# Designing a minibinder for an archaeal MoaD/ThiS family protein

This site on an archaeal MoaD/ThiS family protein poses a mixed chemical problem: a binder must cover exposed hydrophobic side chains on strands and loops while accommodating the lysines and arginine around them. The starting design is a helical minibinder of 86 residues. All structures and outcomes here come from a model and have not been checked by measurement.

Target sequence: MLKVKILFFTRLREIIGKKEEVIDLLPETKITINMILSILTKKYTNPFEEYIFNPKTRRIRGHLQFLINGKTVRSASEMEIELKDGDVLAILPPVGGG

Starting binder: DEEEEREEYKDLVALVKLMVKVQIAKDKGEPKEEFEKALKEAKKFAKKLAKKYGKRYSKIFKMLLEDLEDLKKEYMKSLKKKKEQQ

Co-folded model of the target and the binder:
């Protein structure tokens, strides 16, 4: 099985109700940050979607930060990088507003 | 000011990087010595940041410290289960 773990902090942890999510997929499945967000949106619905996405543009809010195994994801093209078995994705809150 | 907020954010990201290292060490079942080394490094940095920023960021730092203690407990449980399965 392909397993990836997502870590939640602060408000997102409150919305989800837990500190982590493990997603189990068939081997050789391509899984990206965007696909993970789609899976989570389907599972947790409006409060999660509204936290992650700008409701006007439907784009990921620019003040959120994602780390794959502790490495910062800096661009939209990196949101399509394939995660591997055992990878950990952290979704970090913004420090300030915006 | 803006430079202060960027510094705080960089420090927060650095702490989370250390915590993810501990998480991965637990998930992979790394040797106890390596897990404890990673955990000690993360806790030491969290203590430094708590002193640097004080009460302003105590809520998120407390959350991260609690997460590190949870990881320690989970790791020790995983070691016990491995011994019982032998």
């Amino acid at each position: 099985m392909l397993k990836v773990k997502i870590l939640f902090f602060t408000r997102l942890r409150e919305i989800i109700g837990k500190k982590e999510e493990v997603i189990d997929l068939l081997p050789e499945t391509k899984i990206t940050i965007n696909m993970i967000l789609s899976i989570l949106t389907k599972k947790y619905t409006n409060p999660f979607e509204e936290y992650i996405f700008n409701p006007k543009t439907r784009r990921i809010r620019g003040h959120l930060q994602f780390l794959i195994n502790g490495k910062t994801v800096r661009s939209a093209s990196e949101m399509e990088i394939e995660l591997k078995d055992g990878d950990v994705l952290a979704i970090l809150p913004p420090v300030g507003g915006g | 000011d803006e430079e202060e907020e960027r510094e705080e954010y960089k420090d927060l990201v650095a702490l989370v990087k250390l915590m993810v290292k501990v998480q991965i060490a637990k998930d992979k079942g790394e040797p106890k010595e390596e897990f404890e080394k990673a955990l000690k490094e993360a806790k030491k940095f969290a203590k430094k940041l708590a002193k640097k920023y004080g009460k302003r960021y105590s809520k998120i730092f407390k959350m991260l410290l609690e997460d590190l203690e949870d990881l320690k407990k989970e790791y020790m449980k995983s070691l016990k289960k491995k011994k019982e399965q032998q």

Residues belong to the binder unless labelled as the target's. At the start, helix 1 runs across the site from Y9, beside target P94 and V95, to D27, which pairs with target K5. Helix 3 meets target F9, T10, R13 and K19. Each mutant is built on, and compared with, the reference, meaning the best design so far.

## Mutant 1

With Y9F+V20T+D27N, computed binding goes down sharply. F9 keeps the tyrosine's packing on target Q65, P94 and V95, and T20 occupies the valine's place. The clearest change is at the end of helix 1, where neutral N27 gives up the salt bridge to target K5 and only grazes target V88. That loss may contribute, though it is not tested alone.

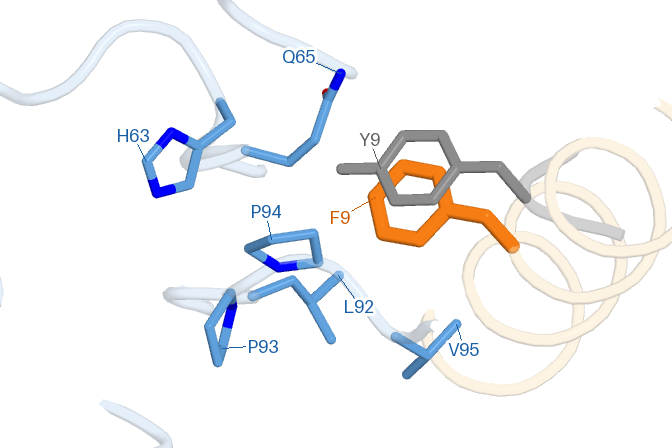
Y9F near target Q65, P94 and V95, with the old side chain gray, the new one orange and target residues blue. These views use one predicted model apiece and draw its polar contacts as dashes; some don't hold up in repeat predictions, and the text doesn't count them.

## Mutant 2

V20L+Q23D+M63T+E74P brings a large drop in computed binding. The longer L20 shifts from target N69 and G70 toward target L7, L67 and A90. D23 pairs with target K5 but also approaches target E20, a like charge. In helix 3, T63 loses methionine's packing on target F9 and T10, while P74 drops the salt bridge to target K19 and may distort the helix.

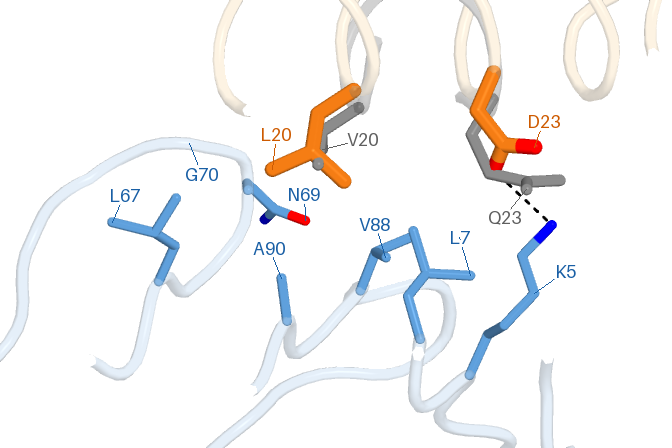
V20L and Q23D with target K5, L7, L67 and V88.

## Mutant 3

Computed binding falls steeply for E8K+I24E+D67S+D70N, and the model cannot place the binder reliably. The mutations put a charge where I24 packed on target N69 and V88, and remove the acids that paired with target R13 and K19. Either change could be costly, but the new contacts are unknown.

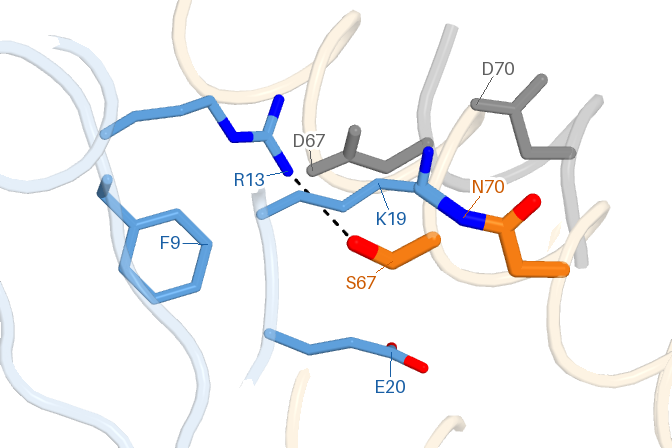
D67S and D70N with target R13 and K19.

## Mutant 4

E8G+D27F+D67E leaves computed binding about level, and the reference stays. E67 preserves the salt bridge to target R13. F27 trades its charge pairing with target K5 for packing on that lysine and on target K3, V4, V22 and G86, while Q23 gains a hydrogen bond to target K5. These contacts may compensate for the lost salt bridge.

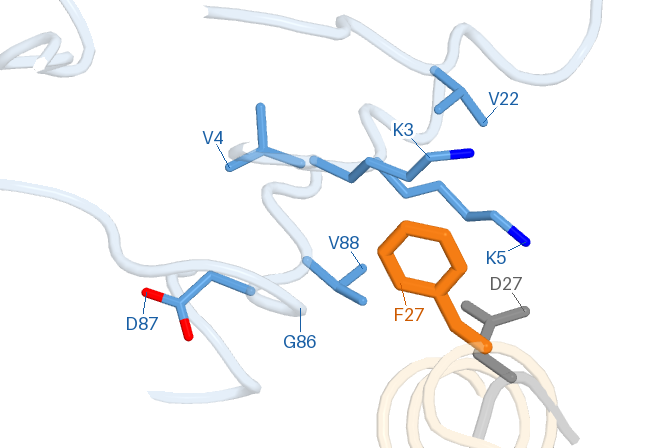
D27F among target K3, K5, V22 and G86.

## Mutant 5

For V20A+K26R+D27Q+I60V, computed binding goes far down, with no dependable bound arrangement. Alanine offers less surface than V20 did to target N69, G70 and V88, and V60 shortens the side chain that met target T10. Q27 removes the acid beside target K5, while R26 retains a positive charge. These are plausible liabilities, but their shares cannot be separated.

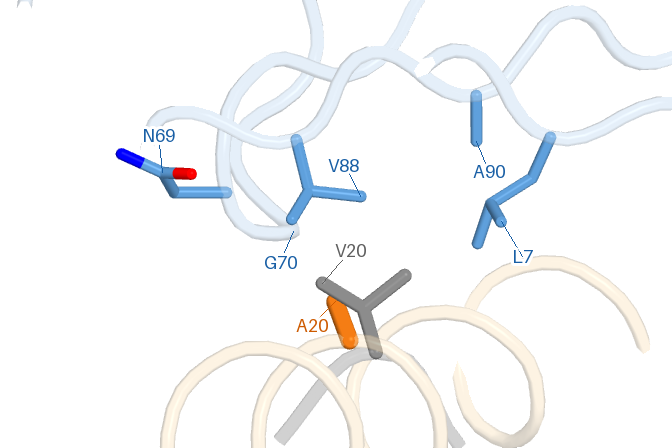
V20A with target N69, G70 and V88.

## Mutant 6

V16Q+I24L+L64F lowers computed binding substantially. All three positions keep their partners: Q16 meets target F9 and L92, L24 meets target N69 and V88, and F64 meets target F9. However, K17 loses target G70 and V20 loses target V88. A polar amide on the hydrophobic patch, or extra bulk beside it, may disturb how helix 1 sits.

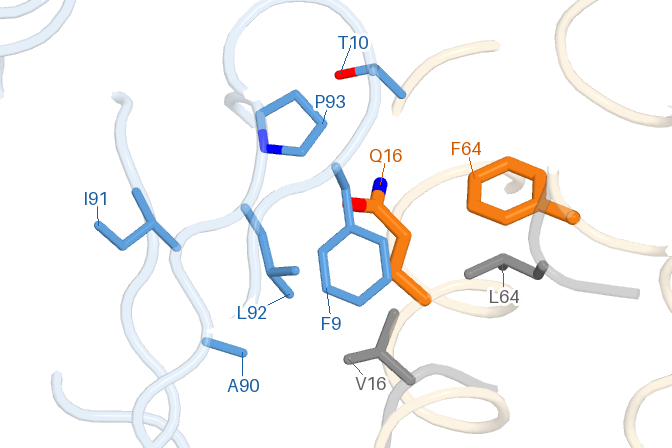
V16Q and L64F around target F9 and L92.

## Mutant 7

E8G+V13S+L64K+D70H sends computed binding sharply down and leaves the binder's placement uncertain. K64 puts a charge where leucine covered target F9, H70 removes the acid facing target K19, and S13 is smaller and more polar than the valine near target L67 and L92. E8G also appeared in the level mutant 4, so the other mutations are likelier causes.

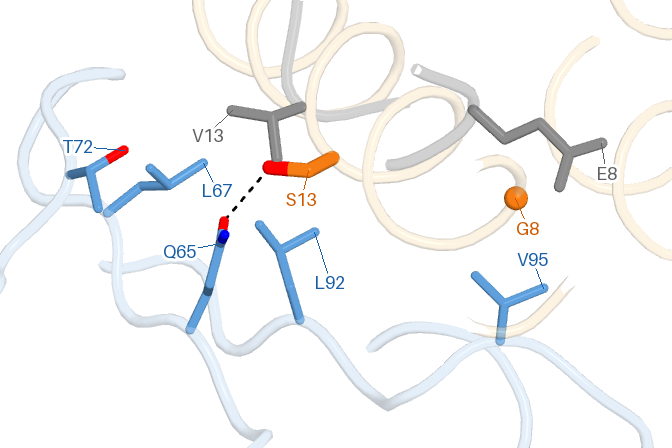
V13S and E8G with target L67, T72, L92 and V95.

## Mutant 8

With V13I+V20T+Q23V, computed binding goes up, and this becomes the reference. I13 adds a light touch on target Q65 to those on target L67, T72 and L92. T20 keeps target N69 and V88 but loses target G70. V23 only brushes target K5, L7 and V88, whereas glutamine packed on the first two.

The contacts do not readily explain the gain. Threonine may suit a partly polar spot while keeping valine's shape, but V20T was also in mutant 1 and guarantees nothing by itself.

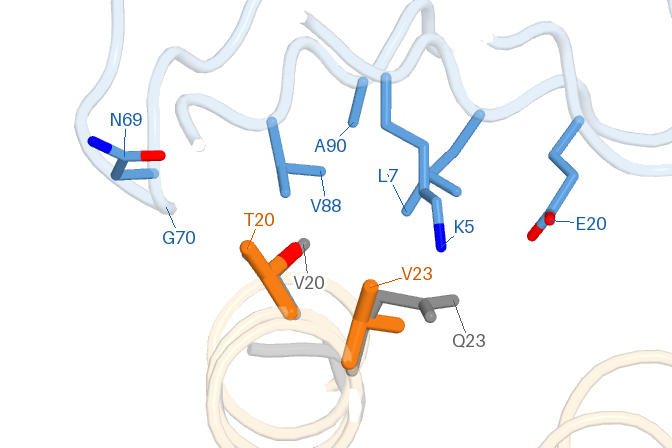
V20T and Q23V with target K5, L7, N69 and V88.

## Mutant 9

Computed binding drops heavily with V16I+D27Y+K59H. I16 still lies on target F9 and L92, but M63 loses target F9. Y27 packs on target K5 and G86 in place of the salt bridge, and H59 gives up lysine's pairing with target E14. New packing by L12, K17 and T20 apparently fails to offset these losses or the added bulk at position 16.

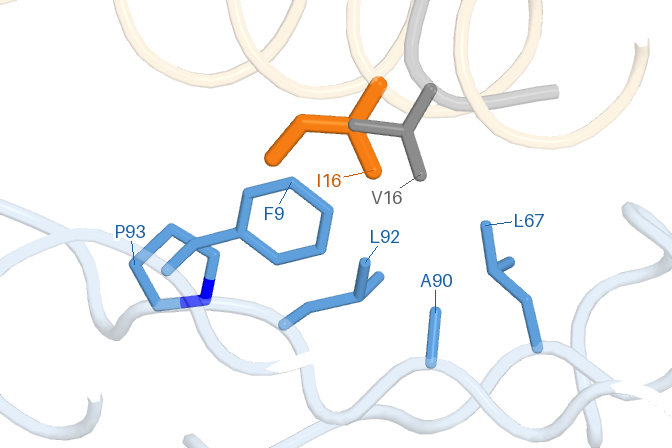
V16I with target F9, L67 and L92.

## Mutant 10

K59H+M63E+L64H takes computed binding down. E63 forms a salt bridge with target R13 but abandons target F9 and T10, while H64 presents a more polar ring to target F9. H59 again loses target E14. Although Y9 gains hydrogen bonds to the target backbone at Q65 and L92, the result suggests that polar contacts are a poor exchange for hydrophobic cover here.

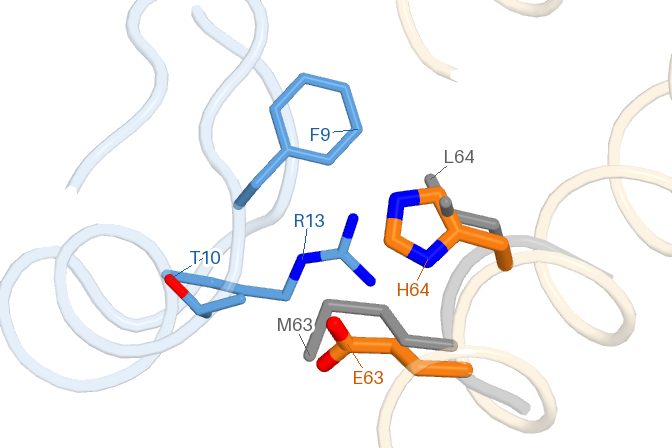
M63E and L64H beside target F9, T10 and R13.

## Mutant 11

Y9F+I13V+D27N produces a large fall in computed binding. F9 stays on target Q65 and V95 but cannot make the hydrogen bond that this reference's tyrosine donates to the backbone of target P93. V13 no longer reaches target Q65, and N27 loses the salt bridge to target K5. As in mutant 1, the effects of Y9F and D27N are entangled.

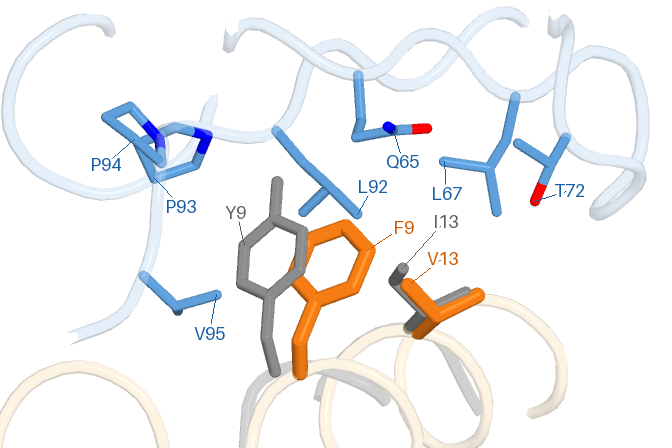
Y9F and I13V with target Q65, L67, P93 and V95.

## Mutant 12

Under Y9F+I13T+S58A, computed binding goes down. F9 packs on target Q65, L92, P93 and P94, while T13 hydrogen-bonds to target Q65 and packs on target L67. Position 58 has no steady contact either way. In helix 3, I60 loses target T10 and M63 loses target F9, so the closer contact at position 13 brings no net benefit.

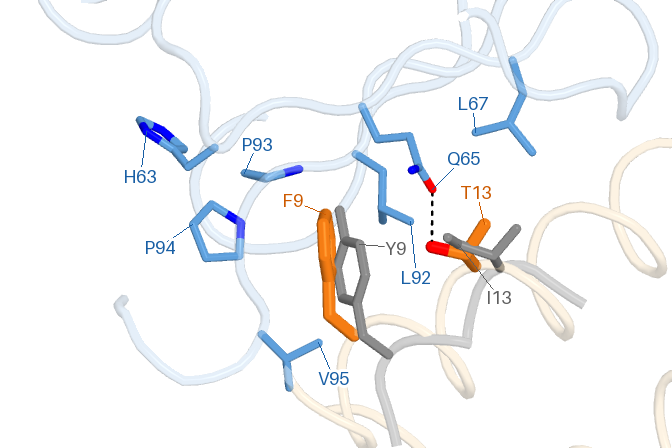
Y9F and I13T with target Q65, L67, L92 and P93.

## Mutant 13

D1S+Y9F+F45Y+I60V leaves computed binding essentially unchanged, so the reference stands. Positions 1 and 45 make no steady target contact, and the shorter V60 lets go of target T10. F9 packs as in mutant 12, perhaps making up for the missing hydroxyl. Because this mutant keeps I13 and S58, the comparison points tentatively to I13T or S58A for that earlier decline.

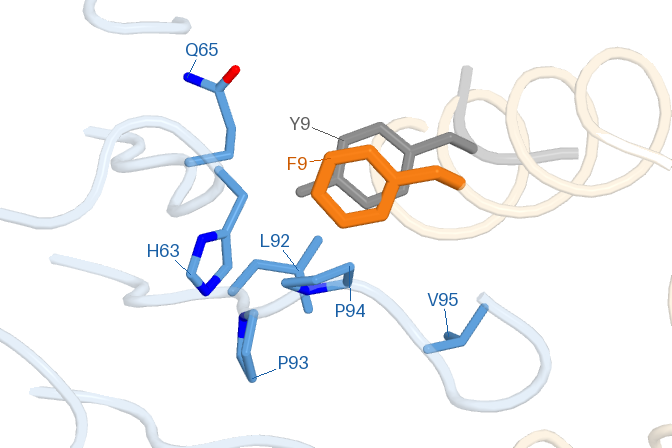
Y9F with target Q65, L92, P93 and P94.

## Mutant 14

E8A+Y9F+K51R+E84A raises computed binding and is carried forward as the reference. F9 exchanges tyrosine's backbone hydrogen bond for broad packing on target Q65, L92, P93, P94 and V95. A8 grazes target V95, L12 gains target L92 and V95, and E5 hydrogen-bonds to the backbone of target G96. R51 and A84 make no steady contact.

A closer fit along the target's C-terminal tail may outweigh the loss of M63 packing on target F9 and T10 and of the E74 salt bridge to target K19. No single mutation can take the credit.

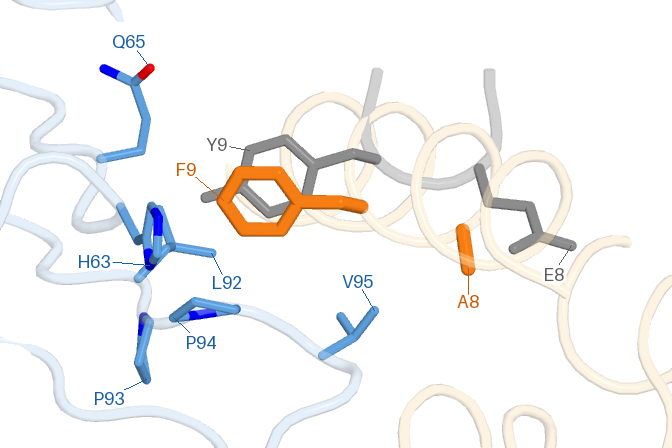
Y9F and E8A alongside target L92, P93, P94 and V95.

## Mutant 15

With K26A+D27N+Y57F, computed binding declines. A26 removes a positive charge near target K5, which should help, but N27 removes the attraction to that same lysine. F57 packs on target V95 as tyrosine did. E5 also loses its hydrogen bond to target G96, and I24 loses target V88, suggesting a looser fit at both ends of helix 1.

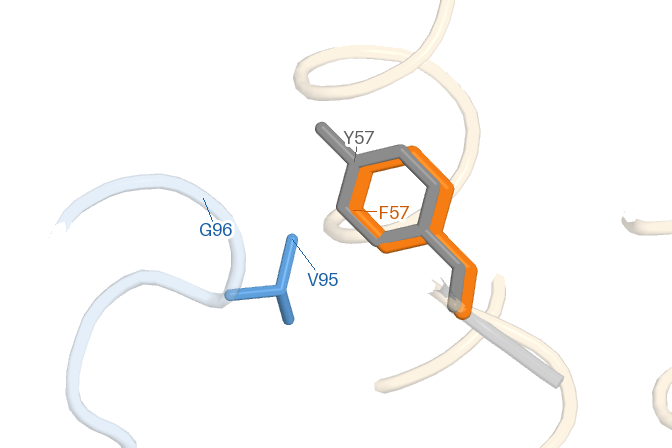
Y57F near target V95 and G96.

## Mutant 16

Computed binding goes down for A8W+F9M+Y57I. Despite its size, W8 finds no steady partner. Flexible M9 retains only target P93 and V95 from the ring's contacts, and I57 does not reach target V95. L12 shifts from target V95 to target P93, and E5 loses target G96. The tail seems better served by aromatic surfaces at positions 9 and 57.

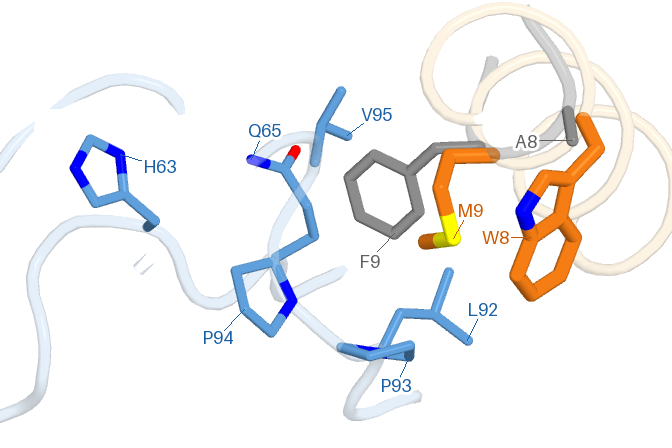
F9M and A8W with target P93, P94 and V95.

## Mutant 17

K10R+G54Q+S58P holds computed binding roughly steady and is not adopted. None of these positions has a lasting target contact before or after. A8 settles onto target V95 while E5 loses target G96, which suggests that the E5 hydrogen bond is dispensable.

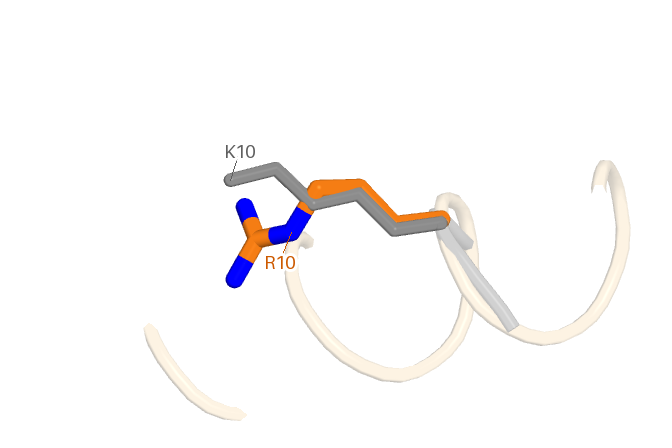
K10R, with no target residue close enough to be drawn.

## Mutant 18

F9I+D27F+R56F+D70S drives computed binding steeply down. Branched I9 keeps only target V95, and F56 merely brushes that residue. F27 packs on target K3, K5 and G86 in place of its salt bridge. S70 loses the pairing with target K19, and E74 approaches the like-charged target E20. Since D27F was tolerated in mutant 4, the losses at positions 9 and 70 are stronger suspects, though the background differs.

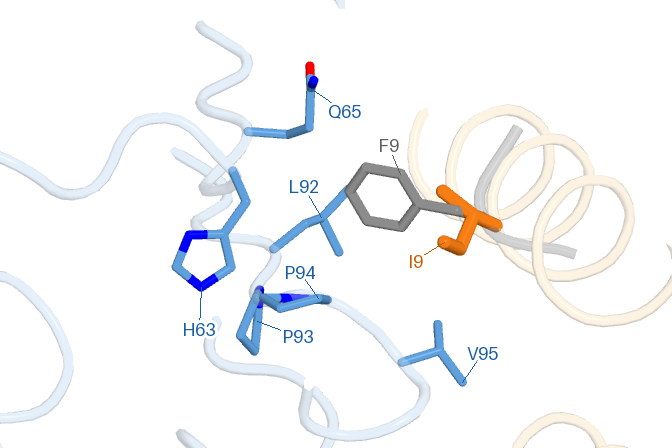
F9I with target Q65, L92, P94 and V95.

## What the target wants from a binder

The best design is mutant 14, which has a confidently modelled interface and better computed binding than the start. It carries E8A+Y9F+V13I+V20T+Q23V+K51R+E84A.

Final binder: DEEEEREAFKDLIALVKLMTKVVIAKDKGEPKEEFEKALKEAKKFAKKLARKYGKRYSKIFKMLLEDLEDLKKEYMKSLKKKKAQQ

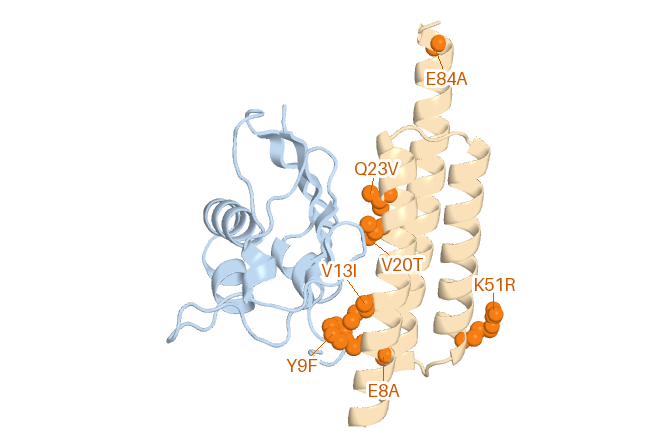
The final complex, with the target pale blue, the binder pale orange and side chains that differ from the start as orange spheres.

The predictions favor a hydrophobic center, with V16, M19 and L64 covering target F9 and V16 also reaching target L92. Along the target's tail they favor an aromatic ring at position 9, supported by L12, Y57 and I60 on target V95. The best design also has a small residue at position 8.

Along the rest of helix 1, the favored set is I13 at target Q65, K17 across target L67 and G70, and the β-branched T20 and I24 at target N69 and V88, with valine at position 23. At the rim, the predictions favor acids at positions 27, 67 and 70, facing target K5, R13 and K19 respectively. One mutant tolerates phenylalanine at 27 together with glutamate at 67.

Every mutation was tested in combination, so the cautions are inferences. The predictions argue against polar or bulkier replacements at positions 16 and 64, a non-aromatic residue at 9, a neutral amide at 27 and removal of the acid at 70. They also give little reason to add a salt bridge or hydrogen bond at the cost of packing around target F9.